Researcher: The target is a Hint domain-containing protein from an unclassified Sagittula, and its site combines a helical stretch with neighbouring loops. The binder is a 63-residue minibinder.

Target sequence: MTNRPNAQLRARHVVSREPLNAVCAGTLVLTLDGELPVEHLTPGDRIITRTSGTARLHRLRHRRITVEAVSIAHGTLGNARPDRDVVLPARQEILVRDWRASALFGASQALVPACRLIDGTYIRSLGRQRLDLFELHFEMPQILYADGLELAAVQCVTAPA

Starting binder: SREEFLKSFTRRLTEIYLKNGGDSPDEIFFAFLKRLLKQKGFSEEERERAVALAKEILKEKRQ

Backbone model:
């Protein structure tokens, strides 16, 4: 559990914004029951995750909101991923395990907001878009599979101690 | 200098891509390189020179 006192309010940086880890309606999420549209999921469903193998969905939060959005063309992130053209919130964190991780961070892999991957041709800013979004909440940090992408989910924050 | 940075940056990123790129189409890397250079204030002409250098490096190292 993170403890975030007022020290964060005293220090200001030009840094990336808070993540917005959510997927659009129609996104196919890999579960023990196969690939299912995200809007068909319910709490308790067993989701296949890179982090734990499987994890139970704790909560699904649905919102229709206007956010900065990014498109990613089919196959752009290697190994035929994503499985189709996708649209994500610009602040959706994607697990990148190819040359981009080294190029951007000097690491073999990294969680990277979609906006940091924009190349202007294959990964493009769409500006502000009204999106029909679903947040998948888990008790532990999880990386799920959505349209073939490895995406960070939302970790539920329990009441502070 | 600006031109030295352009060439050095391009060479470094191209070598990372070469080492780690696998089966990725080179055109995806070129688009990424140009975008990073655009964010650093380089002109279209400078970015295209960087892509030409990257292509030369890839050709040389793959021979």
């Amino acid at each position: 559990m993170t403890n975030r006192p007022n020290a964060q309010l005293r220090a200001r940086h030009v840094v990336s914004r808070e993540p917005l880890n959510a997927v659009c309606a129609g996104t196919l999420v890999l579960t023990l029951d196969g690939e299912l549209p995200v809007e068909h999921l319910t709490p308790g469903d067993r989701i296949i995750t890179r982090t734990s193998g499987t994890a139970r969905l704790h909560r699904l939060r649905h919102r229709r909101i206007t956010v900065e959005a990014v498109s990613i063309a089919h196959g752009t992130l290697g190994n035929a991923r994503p499985d189709r053209d996708v649209v994500l919130p610009a602040r959706q964190e994607i697990l990148v395990r190819d040359w981009r991780a080294s190029a951007l961070f000097g690491a073999s892999q990294a969680l990277v907001p979609a906006c940091r991957l924009i190349d202007g041709t294959y990964i493009r800013s769409l500006g502000r878009q009204r999106l029909d979004l679903f947040e998948l909440h888990f008790e532990m940090p999880q990386i799920l599979y959505a349209d073939g992408l490895e995406l960070a989910a939302v970790q539920c924050v329990t009441a502070p101690a | 200098s600006r031109e030295e940075f352009l060439k050095s940056f391009t060479r470094r990123l191209t070598e990372i891509y070469l080492k780690n790129g696998g089966d990725s189409p080179d055109e995806i890397f070129f688009a990424f390189l140009k975008r990073l250079l655009k964010q650093k204030g380089f002109s279209e002409e400078e970015r295209e020179r960087a892509v030409a250098l990257a292509k030369e490096i890839l050709k040389e190292k793959r021979q």

How do they meet?

Modeller: Every structure and binding change here is computed, not measured. The binder's first helix sets Ile16 against target Ser102, and Tyr17 and Asn20 against target Trp99. From its second helix, Phe29 and Phe32 also meet the target's helical stretch, while Ile28, Ala31 and Arg35 face the loops. Each candidate is built on the reference, the best design so far.

Researcher: Does the candidate with I16Y and R35E show enhanced affinity over the starting design?

Modeller: No, predicted affinity is comparable, so neither substitution is kept. Tyr16 retains target Ser102 and adds Ala103, while Glu35 loses target Ile118 and sits beside the like-charged Asp119. A gain and a loss may cancel.

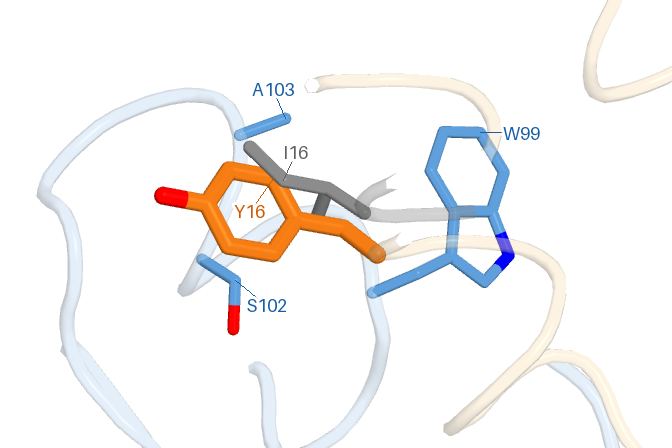
I16Y, with the old side chain gray, the new one orange, and target Trp99, Ser102 and Ala103 blue. Here and below, any dashes link polar atoms that lie close in one sampled model; the text counts only contacts that most of the models share.

Researcher: Does binding survive I28A with A31V intact?

Modeller: No, predicted binding weakens greatly. Ile28 originally lies against target Thr76 and Tyr122, and Ala31 against Asp119 and Tyr122, but this candidate cannot be placed reliably. Lost hydrophobic bulk at 28 or crowding at 31 could be responsible.

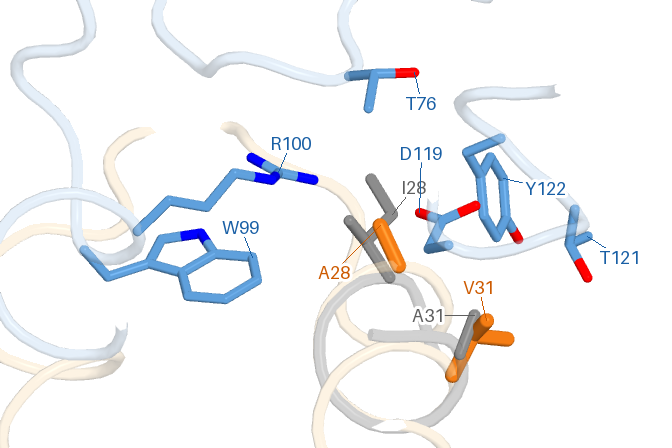
I28A and A31V near target Thr76, Asp119 and Tyr122.

Researcher: Is the F32Y candidate worse at binding than the reference?

Modeller: Yes, it is predicted to be worse. Phe32 touches target Trp99, Arg100 and Leu104. Tyrosine keeps Trp99 but trades the others for Leu117, Asp119 and a hydrogen bond to the target's Arg116 backbone. That bond may not repay the cost of burying a hydroxyl.

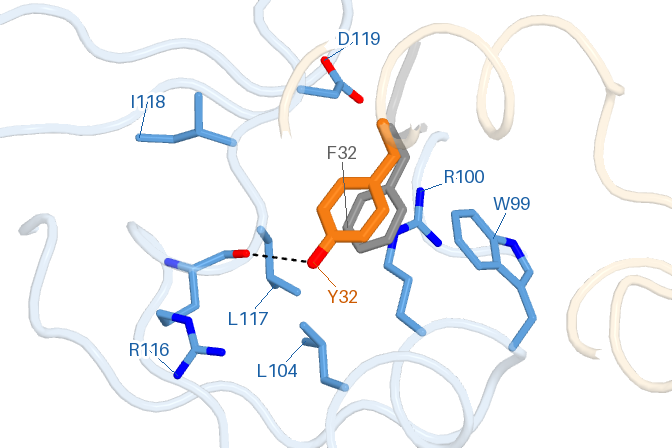
F32Y among target Trp99, Leu104, Arg116 and Leu117.

Researcher: True or false: A31K strengthens binding.

Modeller: False; modelled binding gets far weaker. Alanine's methyl fits against target Asp119 and Tyr122, whereas the lysine candidate has no dependable bound arrangement. Space may matter more here than a possible charge pair.

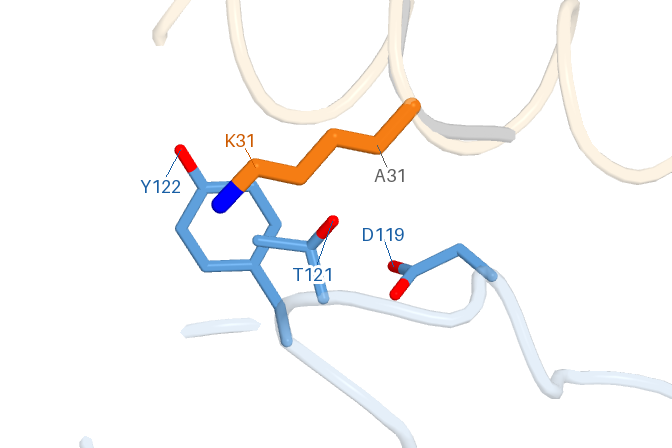
A31K laid onto the earlier design's pose, beside target Asp119, Thr121 and Tyr122.

Researcher: Is I28F worth synthesizing if my goal is tighter binding?

Modeller: Likely yes: predicted binding improves, and it becomes the reference. Phe28 keeps target Thr76 and Tyr122 and reaches Gly75, while binder Glu27 gains contact with Tyr122. The broad ring probably fills the space between the loops better.

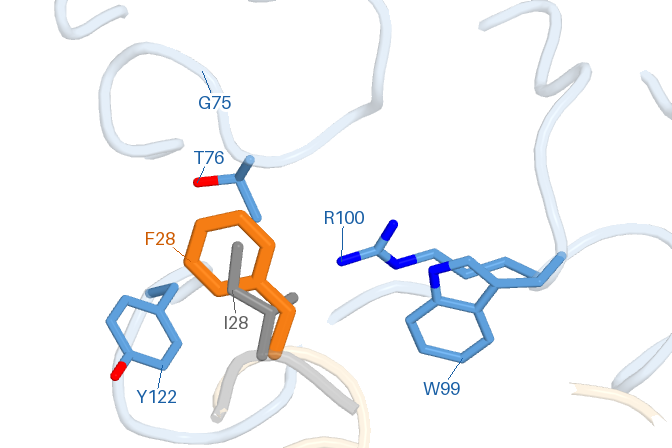
I28F beside target Gly75, Thr76 and Tyr122.

Researcher: Does F28S hurt or help?

Modeller: It hurts predicted binding badly. With serine replacing the ring that meets target Gly75, Thr76 and Tyr122, the binder's placement becomes uncertain. A small polar group presumably cannot cover that surface.

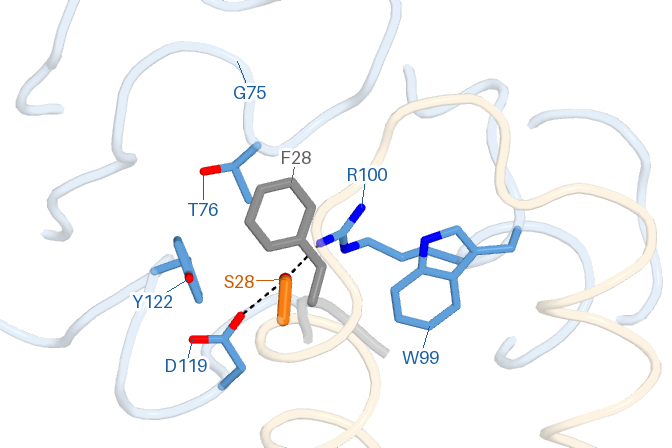
F28S near target Gly75, Thr76 and Tyr122.

Researcher: Does A31R with R35Y enhance affinity over the reference?

Modeller: No, computed affinity is comparable, and the reference stands. Arg31 adds target Thr121 to alanine's contacts, and Tyr35 adds target Gly120 to Ile118 and Asp119. Touching more residues brings no net benefit here.

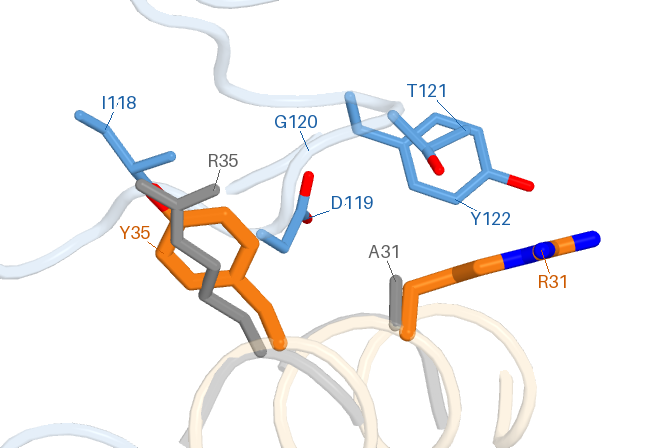
A31R and R35Y along the target loop from Ile118 to Tyr122.

Researcher: Does binding survive E27N intact?

Modeller: Yes, it is predicted to be intact but no better, so Glu27 stays. Both side chains lean on target Tyr122 from the second helix, suggesting that the negative charge matters little.

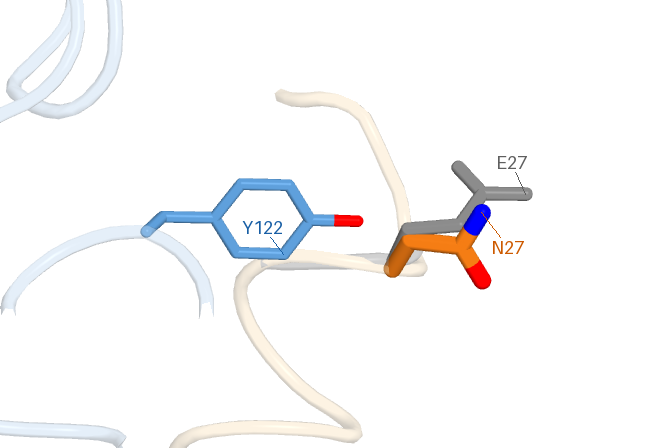
E27N beside target Tyr122.

Researcher: Is A31I worse at binding than the reference?

Modeller: Yes, far worse in the prediction. Isoleucine meets target Asp119 and Tyr122 just as alanine does, so the contacts alone don't explain it. Its branched bulk may keep the helix from seating closely.

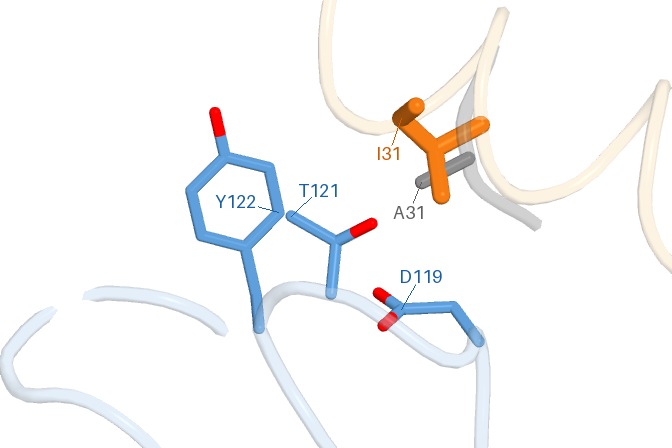
A31I facing target Asp119, Thr121 and Tyr122.

Researcher: True or false: F32Y strengthens binding now that Phe28 is present.

Modeller: False; predicted binding again gets weaker. Here Phe32 touches target Trp99, Ala103 and Leu104. Tyrosine loses Ala103 and adds target Leu117, Asp119 and the Arg116 backbone hydrogen bond. The hydroxyl seems unwelcome even when Leu104 is retained.

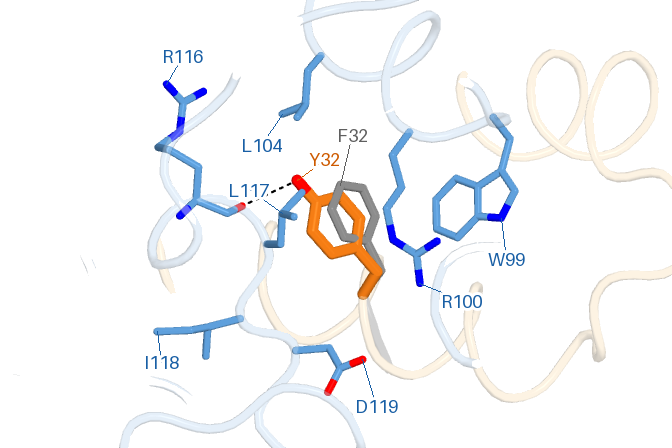
F32Y with target Trp99, Leu104, Arg116 and Asp119.

Researcher: Is G21I worth synthesizing for tighter binding?

Modeller: No, it is expected to bind worse. Gly21, in a binder loop, grazes target Trp99, and isoleucine makes no lasting contact. The loop may need backbone angles that glycine adopts more easily.

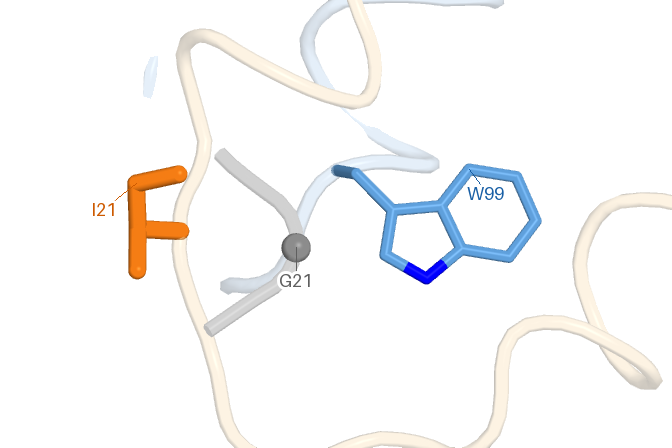
G21I near target Trp99.

Researcher: Does R35Y alone hurt or help?

Modeller: It helps predicted binding and joins Phe28 in the reference. Tyrosine keeps target Ile118 and Asp119 and adds Gly120, where the absence of a side chain may let a flat ring lie close. This also suggests that Arg31 offsets the benefit in the earlier pair.

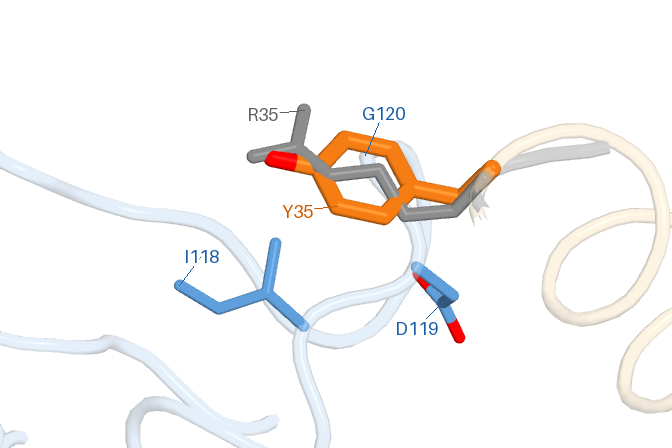
R35Y beside target Ile118, Asp119 and Gly120.

Researcher: Does Y17F show enhanced affinity over this reference?

Modeller: No, modelled affinity is comparable, so Tyr17 stays. Either ring rests against target Trp99, so the hydroxyl appears dispensable. Binder Leu13 also picks up target Ala103, without evident benefit.

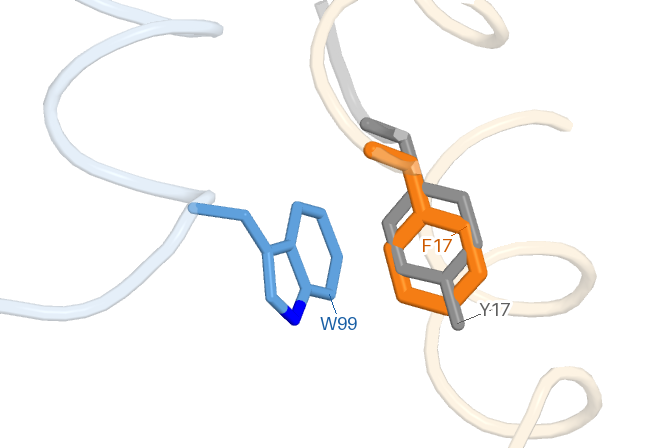
Y17F beside target Trp99.

Researcher: Does binding survive L13M intact?

Modeller: Yes, predicted binding is essentially unchanged, and Leu13 stays. In the reference this first-helix leucine has no consistent partner, and methionine only brushes target Ala103. Binder Phe28 regains target Gly75, a contact that comes and goes between predictions.

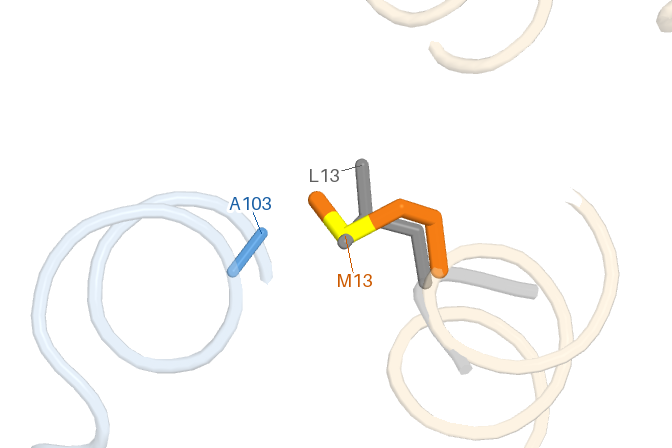
L13M near target Ala103.

Researcher: Is F28K worse at binding than the reference?

Modeller: Yes, it is computed to be worse. Lysine preserves contact with target Thr76 and Tyr122 and hydrogen-bonds to the Gly75 backbone. Its long hydrocarbon stem may replace the ring in part, as serine cannot.

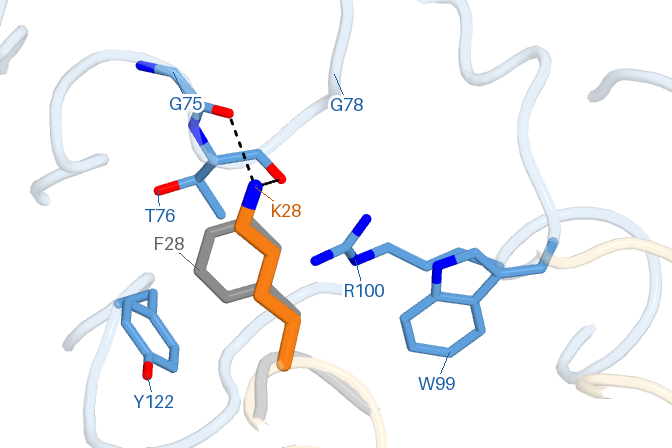
F28K among target Gly75, Thr76 and Tyr122.

Researcher: True or false: A31F strengthens binding.

Modeller: False; predicted binding gets weaker. Phe31 keeps target Tyr122 but exchanges Asp119 for Thr121, while binder Leu13 gains target Ala103. The ring may be too large to sit where the methyl does.

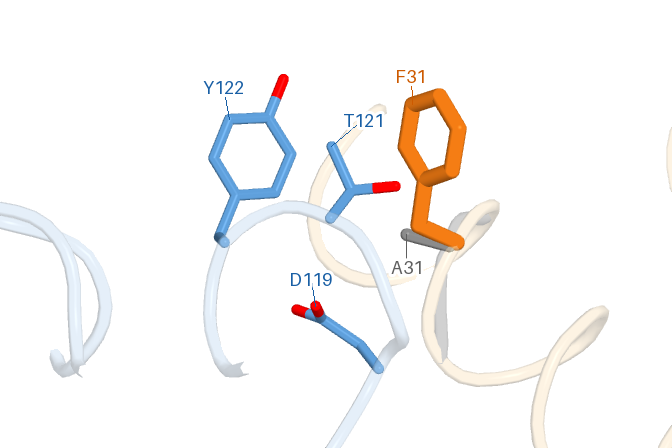
A31F facing target Asp119, Thr121 and Tyr122.

Researcher: Is F28M with A31M worth synthesizing for tighter binding?

Modeller: No, it is expected to bind worse. Met28 retains target Thr76 and Tyr122, Met31 adds target Thr121, and binder Leu13 again reaches Ala103. Losing the rigid ring or enlarging position 31 could each explain it.

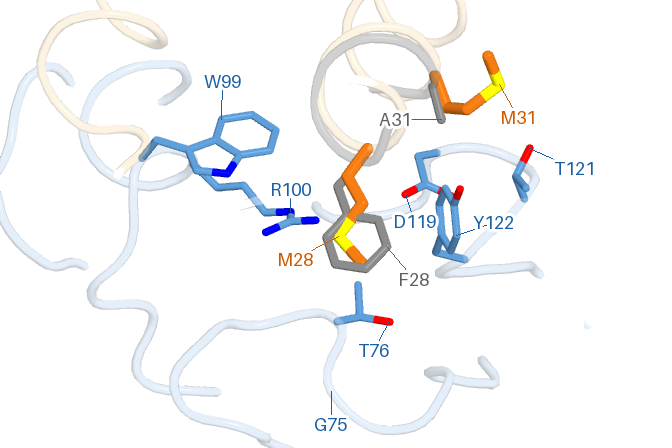
F28M and A31M near target Thr76, Asp119, Thr121 and Tyr122.

Researcher: Does E27D with F32T hurt or help?

Modeller: It helps predicted binding, and both substitutions are kept. Asp27, like glutamate, only skims target Tyr122. Thr32 holds target Trp99 but gives up Leu104, which binder Leu36 now meets. Binder Leu13 and Phe28 gain target Ala103 and Gly75, respectively. A smaller residue at 32 may let the helices settle closer, but neither substitution is tested alone.

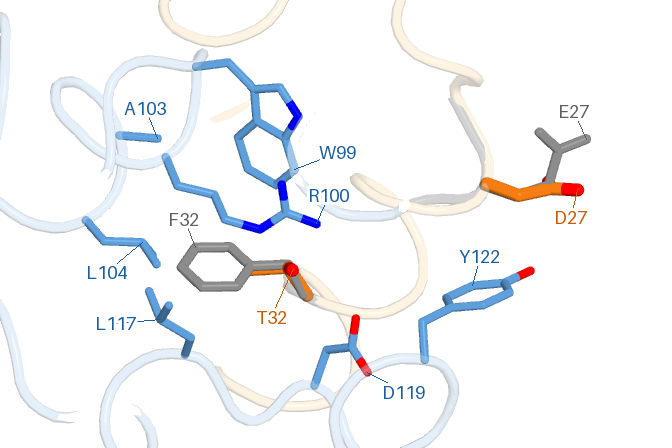
F32T and E27D with target Trp99, Ala103, Leu104 and Tyr122.

Researcher: Which design is best overall?

Modeller: That last candidate, carrying E27D, I28F, F32T and R35Y. It is predicted to bind far better than the start, with a confidently modelled interface.

Final binder: SREEFLKSFTRRLTEIYLKNGGDSPDDFFFATLKYLLKQKGFSEEERERAVALAKEILKEKRQ

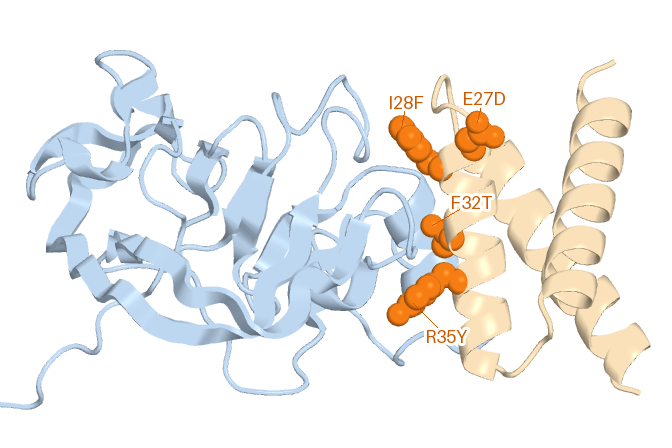
The final complex, with the target pale blue, the binder pale orange and the side chains that differ from the start as orange spheres.

Researcher: What does this target want from a binder?

Modeller: Against the target's loops, the predictions favor aromatic rings flanking a small residue: Phe28 at target Gly75, Thr76 and Tyr122, Tyr35 along target Ile118 to Gly120, and Ala31 between them.

On the helical side, the favored design surrounds target Trp99 with Tyr17, Asn20, Phe29 and Thr32, plus a hydrogen bond from binder Ser24. Its aliphatic Leu13, Ile16 and Leu36 cover target Ser102 to Leu104. Thr32 is supported only alongside Asp27, while binder positions 13, 17 and 27 tolerate the modest substitutions tried.

The predictions argue against serine or lysine at 28, bulk at 31, tyrosine at 32 and isoleucine in place of Gly21. At 28 and 32, a new hydrogen bond to the target's backbone does not appear to make up for a poorer fit.